The target was large ribosomal subunit protein uL16 from Chlamydia trachomatis serovar D.

Target sequence: MLMPKRTKFRKQQKGQFAGLSKGATFVDFGEFGMQTLERGWITSRQIEACRVAINRYLKRKGKVWIRVFPDKSVTKKPAETRMGKGKGAPDHWVVVVRPGRILFEVANVSKEDAQDALRRAAAKLGIRTRFVKRVERV

Starting minibinder sequence: GEEEEAEMRELMAQFAQAKAQLGEDDEQAQEGFALEVQLEGEELSYNQFMIKHFKSYLQFLQQQ

In silico complex, binder last:
Amino acid sequence: MLMPKRTKFRKQQKGQFAGLSKGATFVDFGEFGMQTLERGWITSRQIEACRVAINRYLKRKGKVWIRVFPDKSVTKKPAETRMGKGKGAPDHWVVVVRPGRILFEVANVSKEDAQDALRRAAAKLGIRTRFVKRVERV
Amino acid sequence: GEEEEAEMRELMAQFAQAKAQLGEDDEQAQEGFALEVQLEGEELSYNQFMIKHFKSYLQFLQQQ
């Protein structure tokens, strides 16, 4: 077995190993990306706000990829208002993310413009993120 | 509009059905997902964006 296991997270810190993102942790489509540092829920409106912020900052130039989809429904309908006690209608949608998840990628812009665009987008979120570059994997 | 909301609900019903048939985990199901947003000259309302987002993801799931 040639896969090393000795990282800070592999020292069996409580819950941290199980809380890491299992996929979409590298920039794969663009040149730069926004990577989460925390667990959290991101709403569909927050994703939209990030998209708008990036496009407005970059003046709708370059390319932008969204690497998440809000696939978890959240309901607020009181159970007493439904016959049969089934699920209520969705109030909004969220995606559950863990540390390491790439949320957005950009390309065809300078590093400095990407950093500023992604920083402005990160301000729309309630979790910490960092700026990352695509790593050559040839 | 309300028409866009109805379309979004229909797409999410198709999404729920597709997801149940695939039986995948939430986070791993998205690993290869990316929606390219090229908005040169295009302005999308929130609902229009969400519809595009859902259609893209539904197509992604059906190609798994």

All structures and effects on binding were computed rather than measured, and each outcome reflects how a predicted interface was rated.

The first design changed binder Glu31 to Gly and Phe49 to Asn, and it ranked worse than the starting sequence, which remained the baseline. Phe49, in the binder's fourth helix, had rested against target Ile47, Glu48, Arg51 and Ile66, whereas Asn reached only Glu48, adding a hydrogen bond there. Gly31 kept a backbone hydrogen bond to target Arg67 but lost contact with Gly23. Reduced nonpolar burial was a plausible cause, although the replacements were not separated.

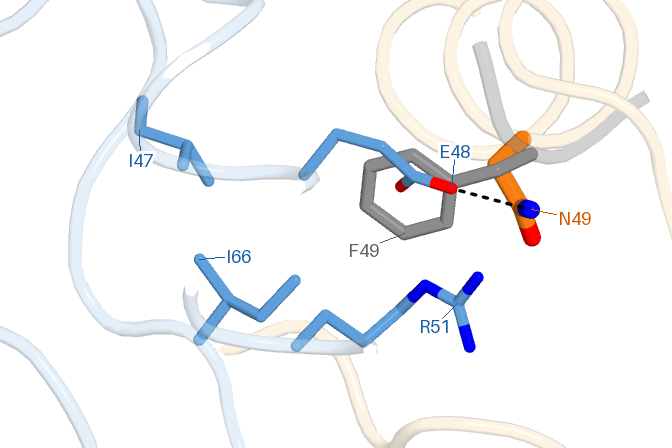
Binder Phe49 to Asn beside target Ile47, Glu48, Arg51 and Ile66, with the old side chain gray, the new one orange and target residues blue. Here and below, any dashes link polar atoms that lie close in one sampled model; the text counts only contacts that most of the models share.

Changing binder Gln30 to Met and Phe49 to Gln also underperformed in silico. Gln30, in the second helix, had hydrogen-bonded to target Arg101 and the backbone of Phe69, a role Met is poorly equipped to fill, and position 49 again lost its ring. The complex could not be modelled reliably, so the new contacts were unknown.

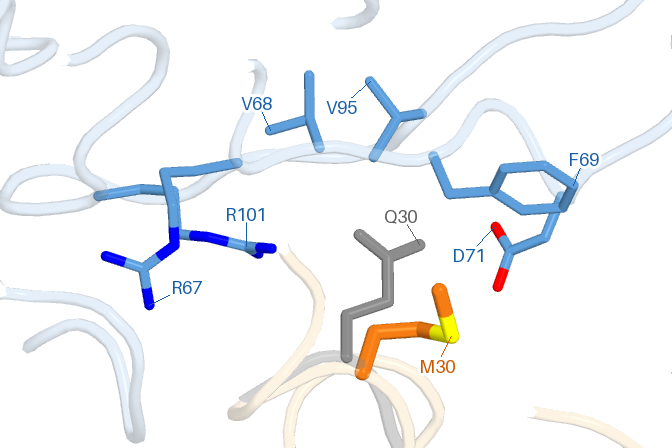
Binder Gln30 to Met, shown with target Arg67, Phe69, Asp71 and Arg101.

With binder Gln30 to Ile and Ala34 to Phe, the modelled interface deteriorated. Ile30 only grazed target Arg67, Asp71 and Arg101 and made none of the glutamine's hydrogen bonds. Phe34, in the binder's central loop, met target Phe29 and Trp65, as Ala had. The missing polar bonds seemed the likelier cost, but a contribution from the added ring could not be excluded.

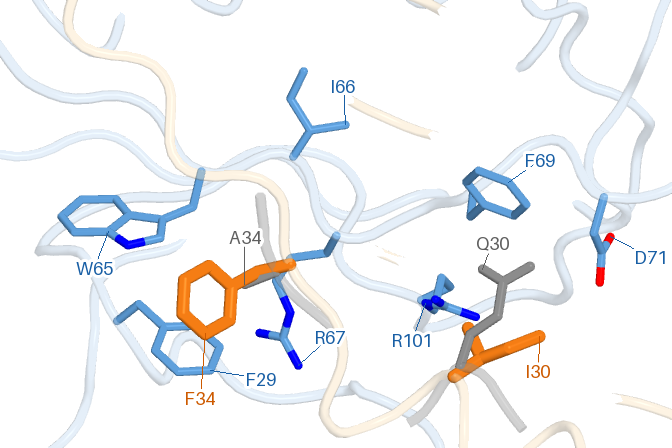
Binder Gln30 to Ile and Ala34 to Phe among target Phe29, Trp65, Phe69 and Arg101.

A design combining binder Leu35 to Tyr with Phe54 to Met ranked better and became the baseline. Like Leu, Tyr35 lay against target Ile66 and paired with its backbone, holding the central loop along a target strand. Met54, in the fourth helix, retained contact with target Phe69 but not Trp93. Neither residue acquired a new partner, so the contacts did not explain the gain.

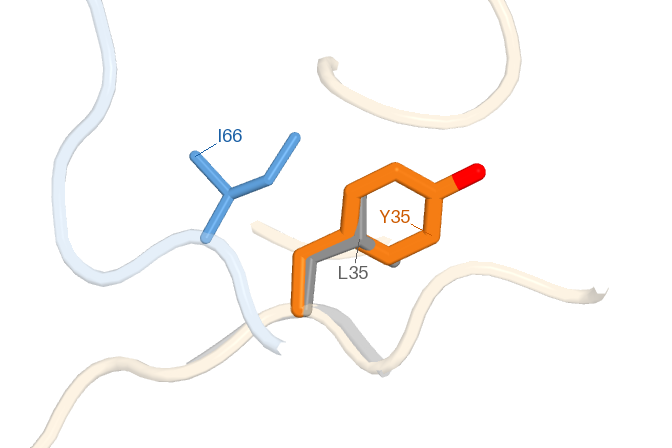
Binder Leu35 to Tyr next to target Ile66.

Binder Leu39 to Glu and His53 to Phe together improved the modelled interface and were carried forward. His53, in the fourth helix, had touched target Phe69 and hydrogen-bonded to the backbone of Val68. Phe gave up that bond and settled among target Ile47, Ile66, Phe69 and Pro70, a nonpolar cluster suited to a hydrophobic ring. This burial probably outweighed losses in the third helix, where Glu39 kept target Arg60 but no longer reached Asn55, Lys61, Gly62 or Val64.

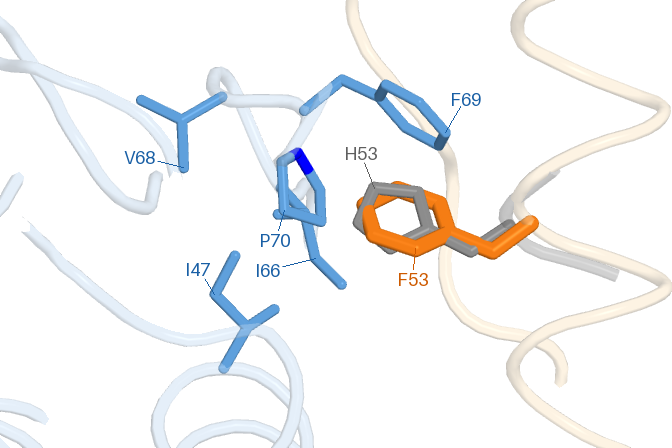
Binder His53 to Phe with target Ile47, Ile66, Val68, Phe69 and Pro70.

The design carrying binder Phe33 to Gln and Phe49 to Asn ranked far worse. In the baseline, loop residue Phe33 lay against target Val68 and Phe69 and made a backbone hydrogen bond to Arg67, while binder Phe49 covered target Glu48, Arg51 and Ile66. No dependable binding arrangement emerged for the variant, suggesting that polar amides could not stand in for both aromatic anchors.

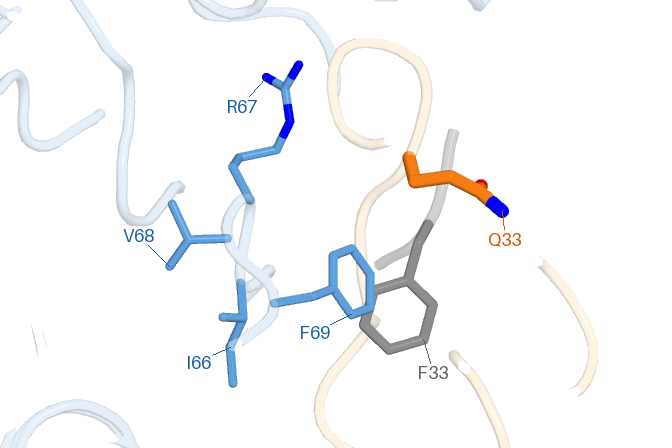
Binder Phe33 to Gln alongside target Ile66, Arg67, Val68 and Phe69.

Changing binder Glu43 to Trp and Tyr57 to Ala left the ranking about level, and the baseline was retained. Trp43, in the third helix, only skimmed target Arg60, as Glu had. Ala57, in the fourth helix, still reached target Phe69, which suggested that the tyrosine ring was dispensable in this setting.

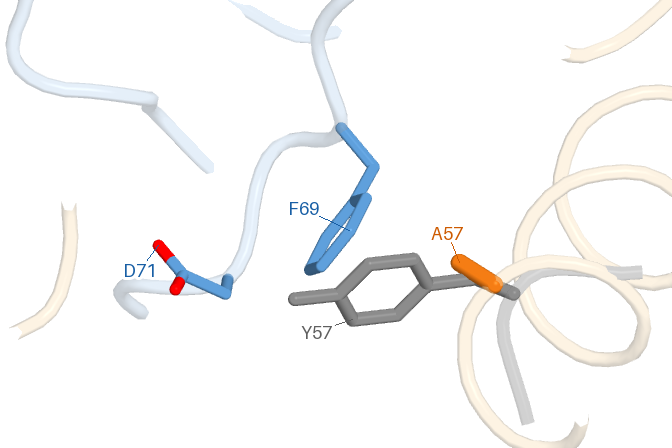
Binder Tyr57 to Ala near target Phe69 and Asp71.

Binder Lys19 to Arg with Asp25 to Ser performed much like the baseline and was not adopted. Arg19, in the first helix, preserved the salt bridge to target Asp71 and added a hydrogen bond to its backbone. Loop position 25 made no persistent target contact as either residue. Either positive side chain appeared adequate opposite the target's aspartate.

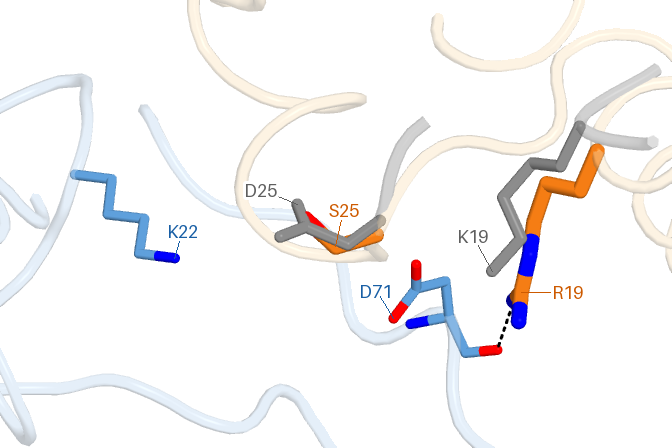
Binder Lys19 to Arg and Asp25 to Ser, shown with target Lys22 and Asp71.

In the binder's first helix, Arg9 to Tyr and Met12 to Tyr produced no clear change in rank and were set aside. Tyr9 exchanged a marginal contact with target Pro90 for packing against Trp93. Tyr12 kept target Trp93 and hydrogen-bonded to Ser73, but gave up the methionine's contacts with Phe69 and Asp71. The gains and losses may have cancelled.

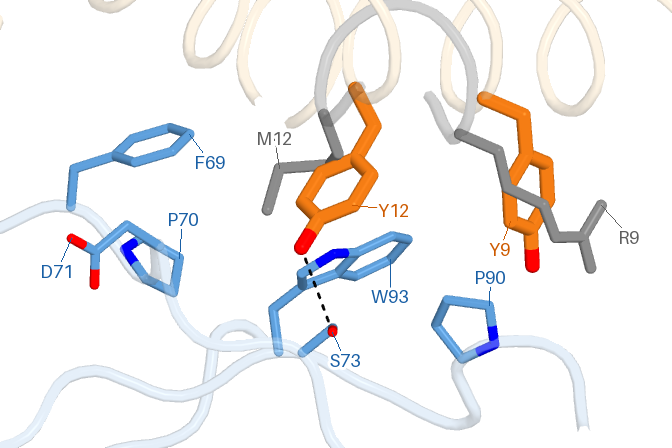
Binder Arg9 to Tyr and Met12 to Tyr with target Phe69, Asp71, Ser73, Pro90 and Trp93.

The modelled interface held steady after binder Asp26 to Ser and Tyr57 to His, leaving the baseline in place. In the second helix, Ser26 replaced a negative charge close to target Asp71 with a hydrogen bond to it, and His57 maintained contact with target Phe69. Any electrostatic relief may have been offset elsewhere, as binder Glu31 separated from target Gly23 and binder Phe53 from target Ile47.

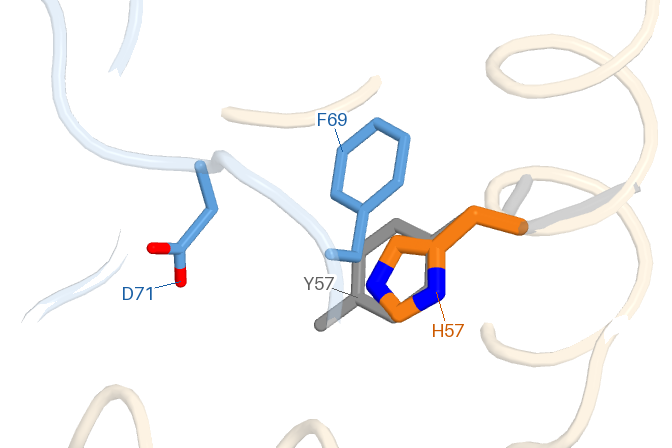
Binder Tyr57 to His beside target Phe69 and Asp71.

When binder Phe33 to Ile was paired with Tyr46 to Gln, the design underperformed by a wide margin in silico. Tyr46, in the fourth helix, had hydrogen-bonded to target Ser44 and lain across Ser44, Arg45 and Glu48 on a target helix. Ile33 remained hydrophobic but lacked the ring that had met target Val68 and Phe69. The binder's placement became too uncertain to interpret. Both designs lacking Phe33 fell sharply, which pointed to its importance, although each also removed another aromatic residue.

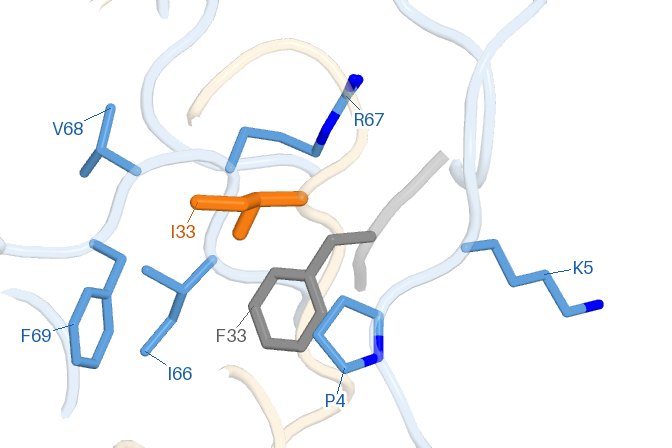
Binder Phe33 to Ile, shown with target residues including Ile66, Arg67, Val68 and Phe69.

Binder Val37 to Gly and Glu43 to Gln ranked on a par with the baseline and were not kept. Gly37 lost the valine's packing against target Arg51, Val64 and Ile66, but preserved backbone pairing with Val64 and gained a backbone hydrogen bond to Asn55. Gln43 had no lasting target contact. New interactions nearby may have compensated, including a hydrogen bond from binder Gln38 to the target Val64 backbone and a salt bridge from binder Glu39 to target Arg51.

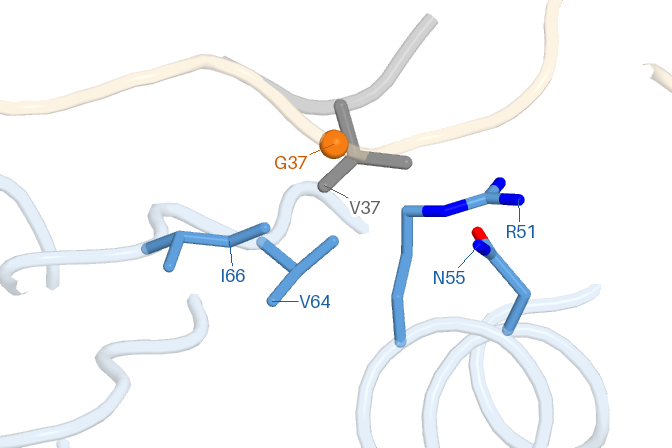
Binder Val37 to Gly among target Arg51, Asn55, Val64 and Ile66.

Changing binder Met12 to Leu and Ala34 to Met gave a design that ranked worse. Met12 had spanned target Phe69, Asp71 and Trp93, whereas the shorter, branched Leu reached only Trp93. Met34 had the same target partners as Ala, Phe29 and Trp65. Binder Met54 also lost the contact with target Trp93 that it had in the baseline. Thinner coverage around the target's Phe69 and Trp93 was a possible cause, though neither replacement was tested alone.

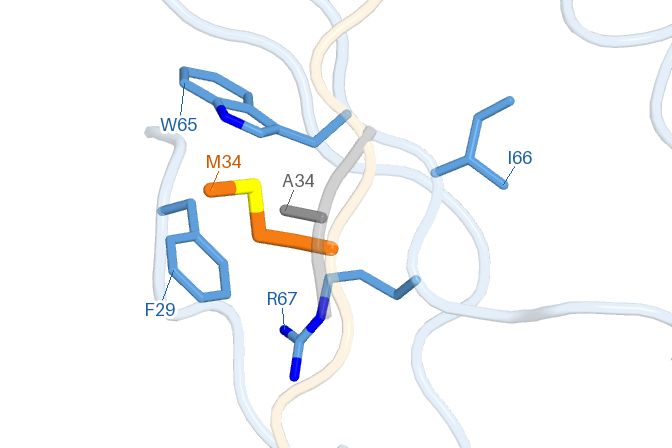
Binder Ala34 to Met with target Phe29, Trp65, Ile66 and Arg67.

A design with binder Ala34 to Tyr and Tyr57 to Trp roughly matched the baseline and did not displace it. Tyr34 still met target Phe29 and Trp65, and Trp57 extended from target Phe69 to Asp71. Position 34 could therefore accommodate a large residue in this combination, although no design that enlarged it ranked better.

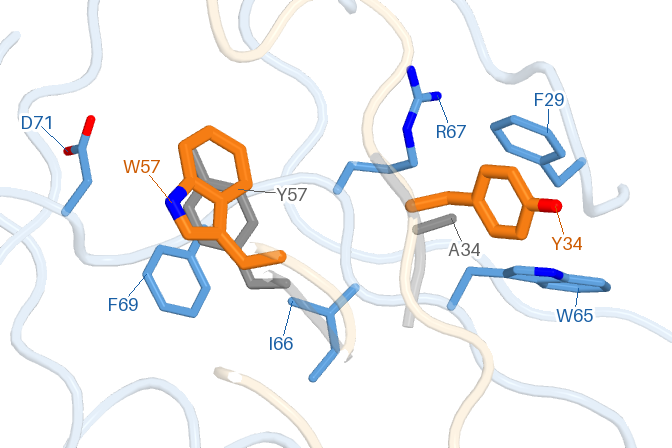
Binder Ala34 to Tyr and Tyr57 to Trp near target Phe29, Trp65, Phe69 and Asp71.

The combination of binder Phe15 to Ile, Asp26 to Ser and Tyr57 to Arg outperformed the baseline in silico and replaced it. Ile15, in the first helix, and Arg57 both stayed against target Phe69. Arg57 added a salt bridge to target Asp71, while Ser26, without a stable contact of its own, removed a like charge near that aspartate. Better charge matching was a reasonable inference, but Ser26 had brought no gain alongside His57, and the share due to Ile15 was unresolved.

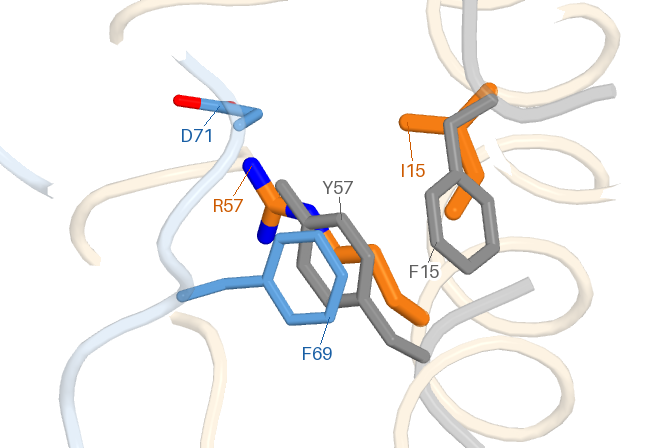
Binder Phe15 to Ile and Tyr57 to Arg beside target Phe69 and Asp71.

With binder Gly41 to Asp and Arg57 to Phe, the modelled interface improved, and both replacements entered the baseline. Asp41, in the third helix, lost the glycine's backbone hydrogen bond to target Arg51 and merely brushed that residue. Phe57 kept target Phe69 but surrendered the salt bridge to Asp71. These local changes did not account for the gain. Adjustments elsewhere may have contributed, as binder Asp25 and Glu27 formed salt bridges to target Lys22 and Arg98, respectively, and binder Ser26 hydrogen-bonded to target Asp71.

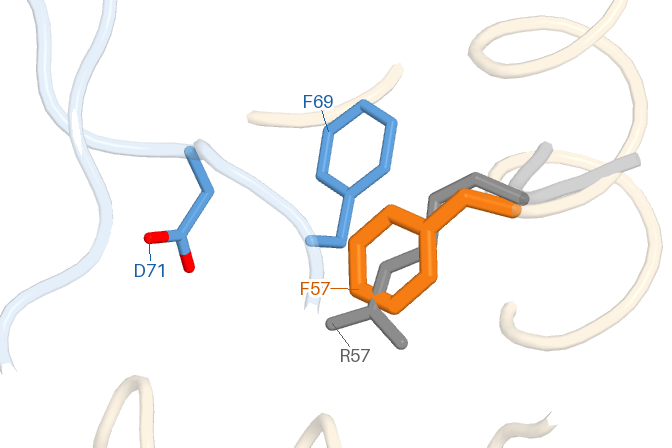
Binder Arg57 to Phe with target Phe69 and Asp71.

Binder Lys19 to Arg and Glu36 to Gln made little difference to the ranking and were not retained. Arg19 maintained the salt bridge to target Asp71 but approached the similarly charged target Arg6. In the central loop, Gln36 leaned on target Trp65 as Glu had, suggesting that this contact did not require a charge.

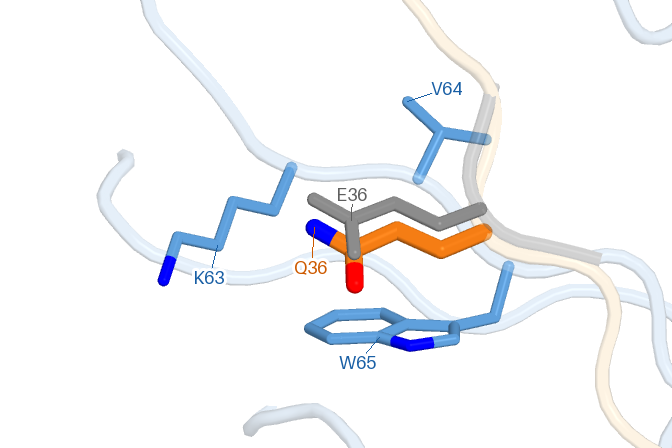
Binder Glu36 to Gln alongside target Lys63, Val64 and Trp65.

The best design overall carried Phe15 to Ile, Asp26 to Ser, Leu35 to Tyr, Leu39 to Glu, Gly41 to Asp, His53 to Phe, Phe54 to Met and Tyr57 to Phe. It ranked far better than the starting binder, and its interface was predicted with confidence.

Final sequence: GEEEEAEMRELMAQIAQAKAQLGEDSEQAQEGFAYEVQEEDEELSYNQFMIKFMKSFLQFLQQQ

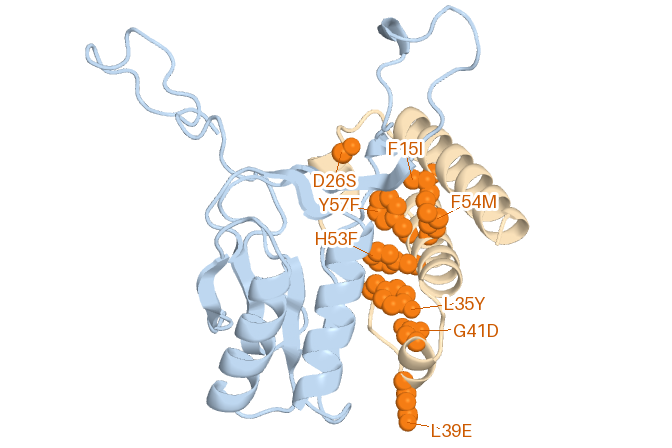
The whole final complex, with the target pale blue, the binder pale orange and side chains that differ from the start as orange spheres.

Overall, the predictions favored nonpolar coverage of target Ile66, Phe69 and Trp93, supplied by binder Phe33 and Phe53 together with Met12, Ile15 and Met54. The better designs paired the backbone of binder positions 35 and 37 with target Ile66 and Val64, and kept the aromatic binder residues Tyr46 and Phe49 against the target helix bearing Ser44 and Arg51. Around target Asp71, the preferred binder offered hydrogen-bonding side chains at positions 26 and 30 and a positive one at 19. Binder positions 43 and 57 tolerated varied chemistry, with Phe57 in the top design, and Ala sufficed at 34. The predictions disfavored designs that removed the rings at binder positions 33, 46 or 49, made Gln30 nonpolar, or combined Leu12 with Met34. Because every design carried multiple replacements, these preferences for individual positions remained inferences.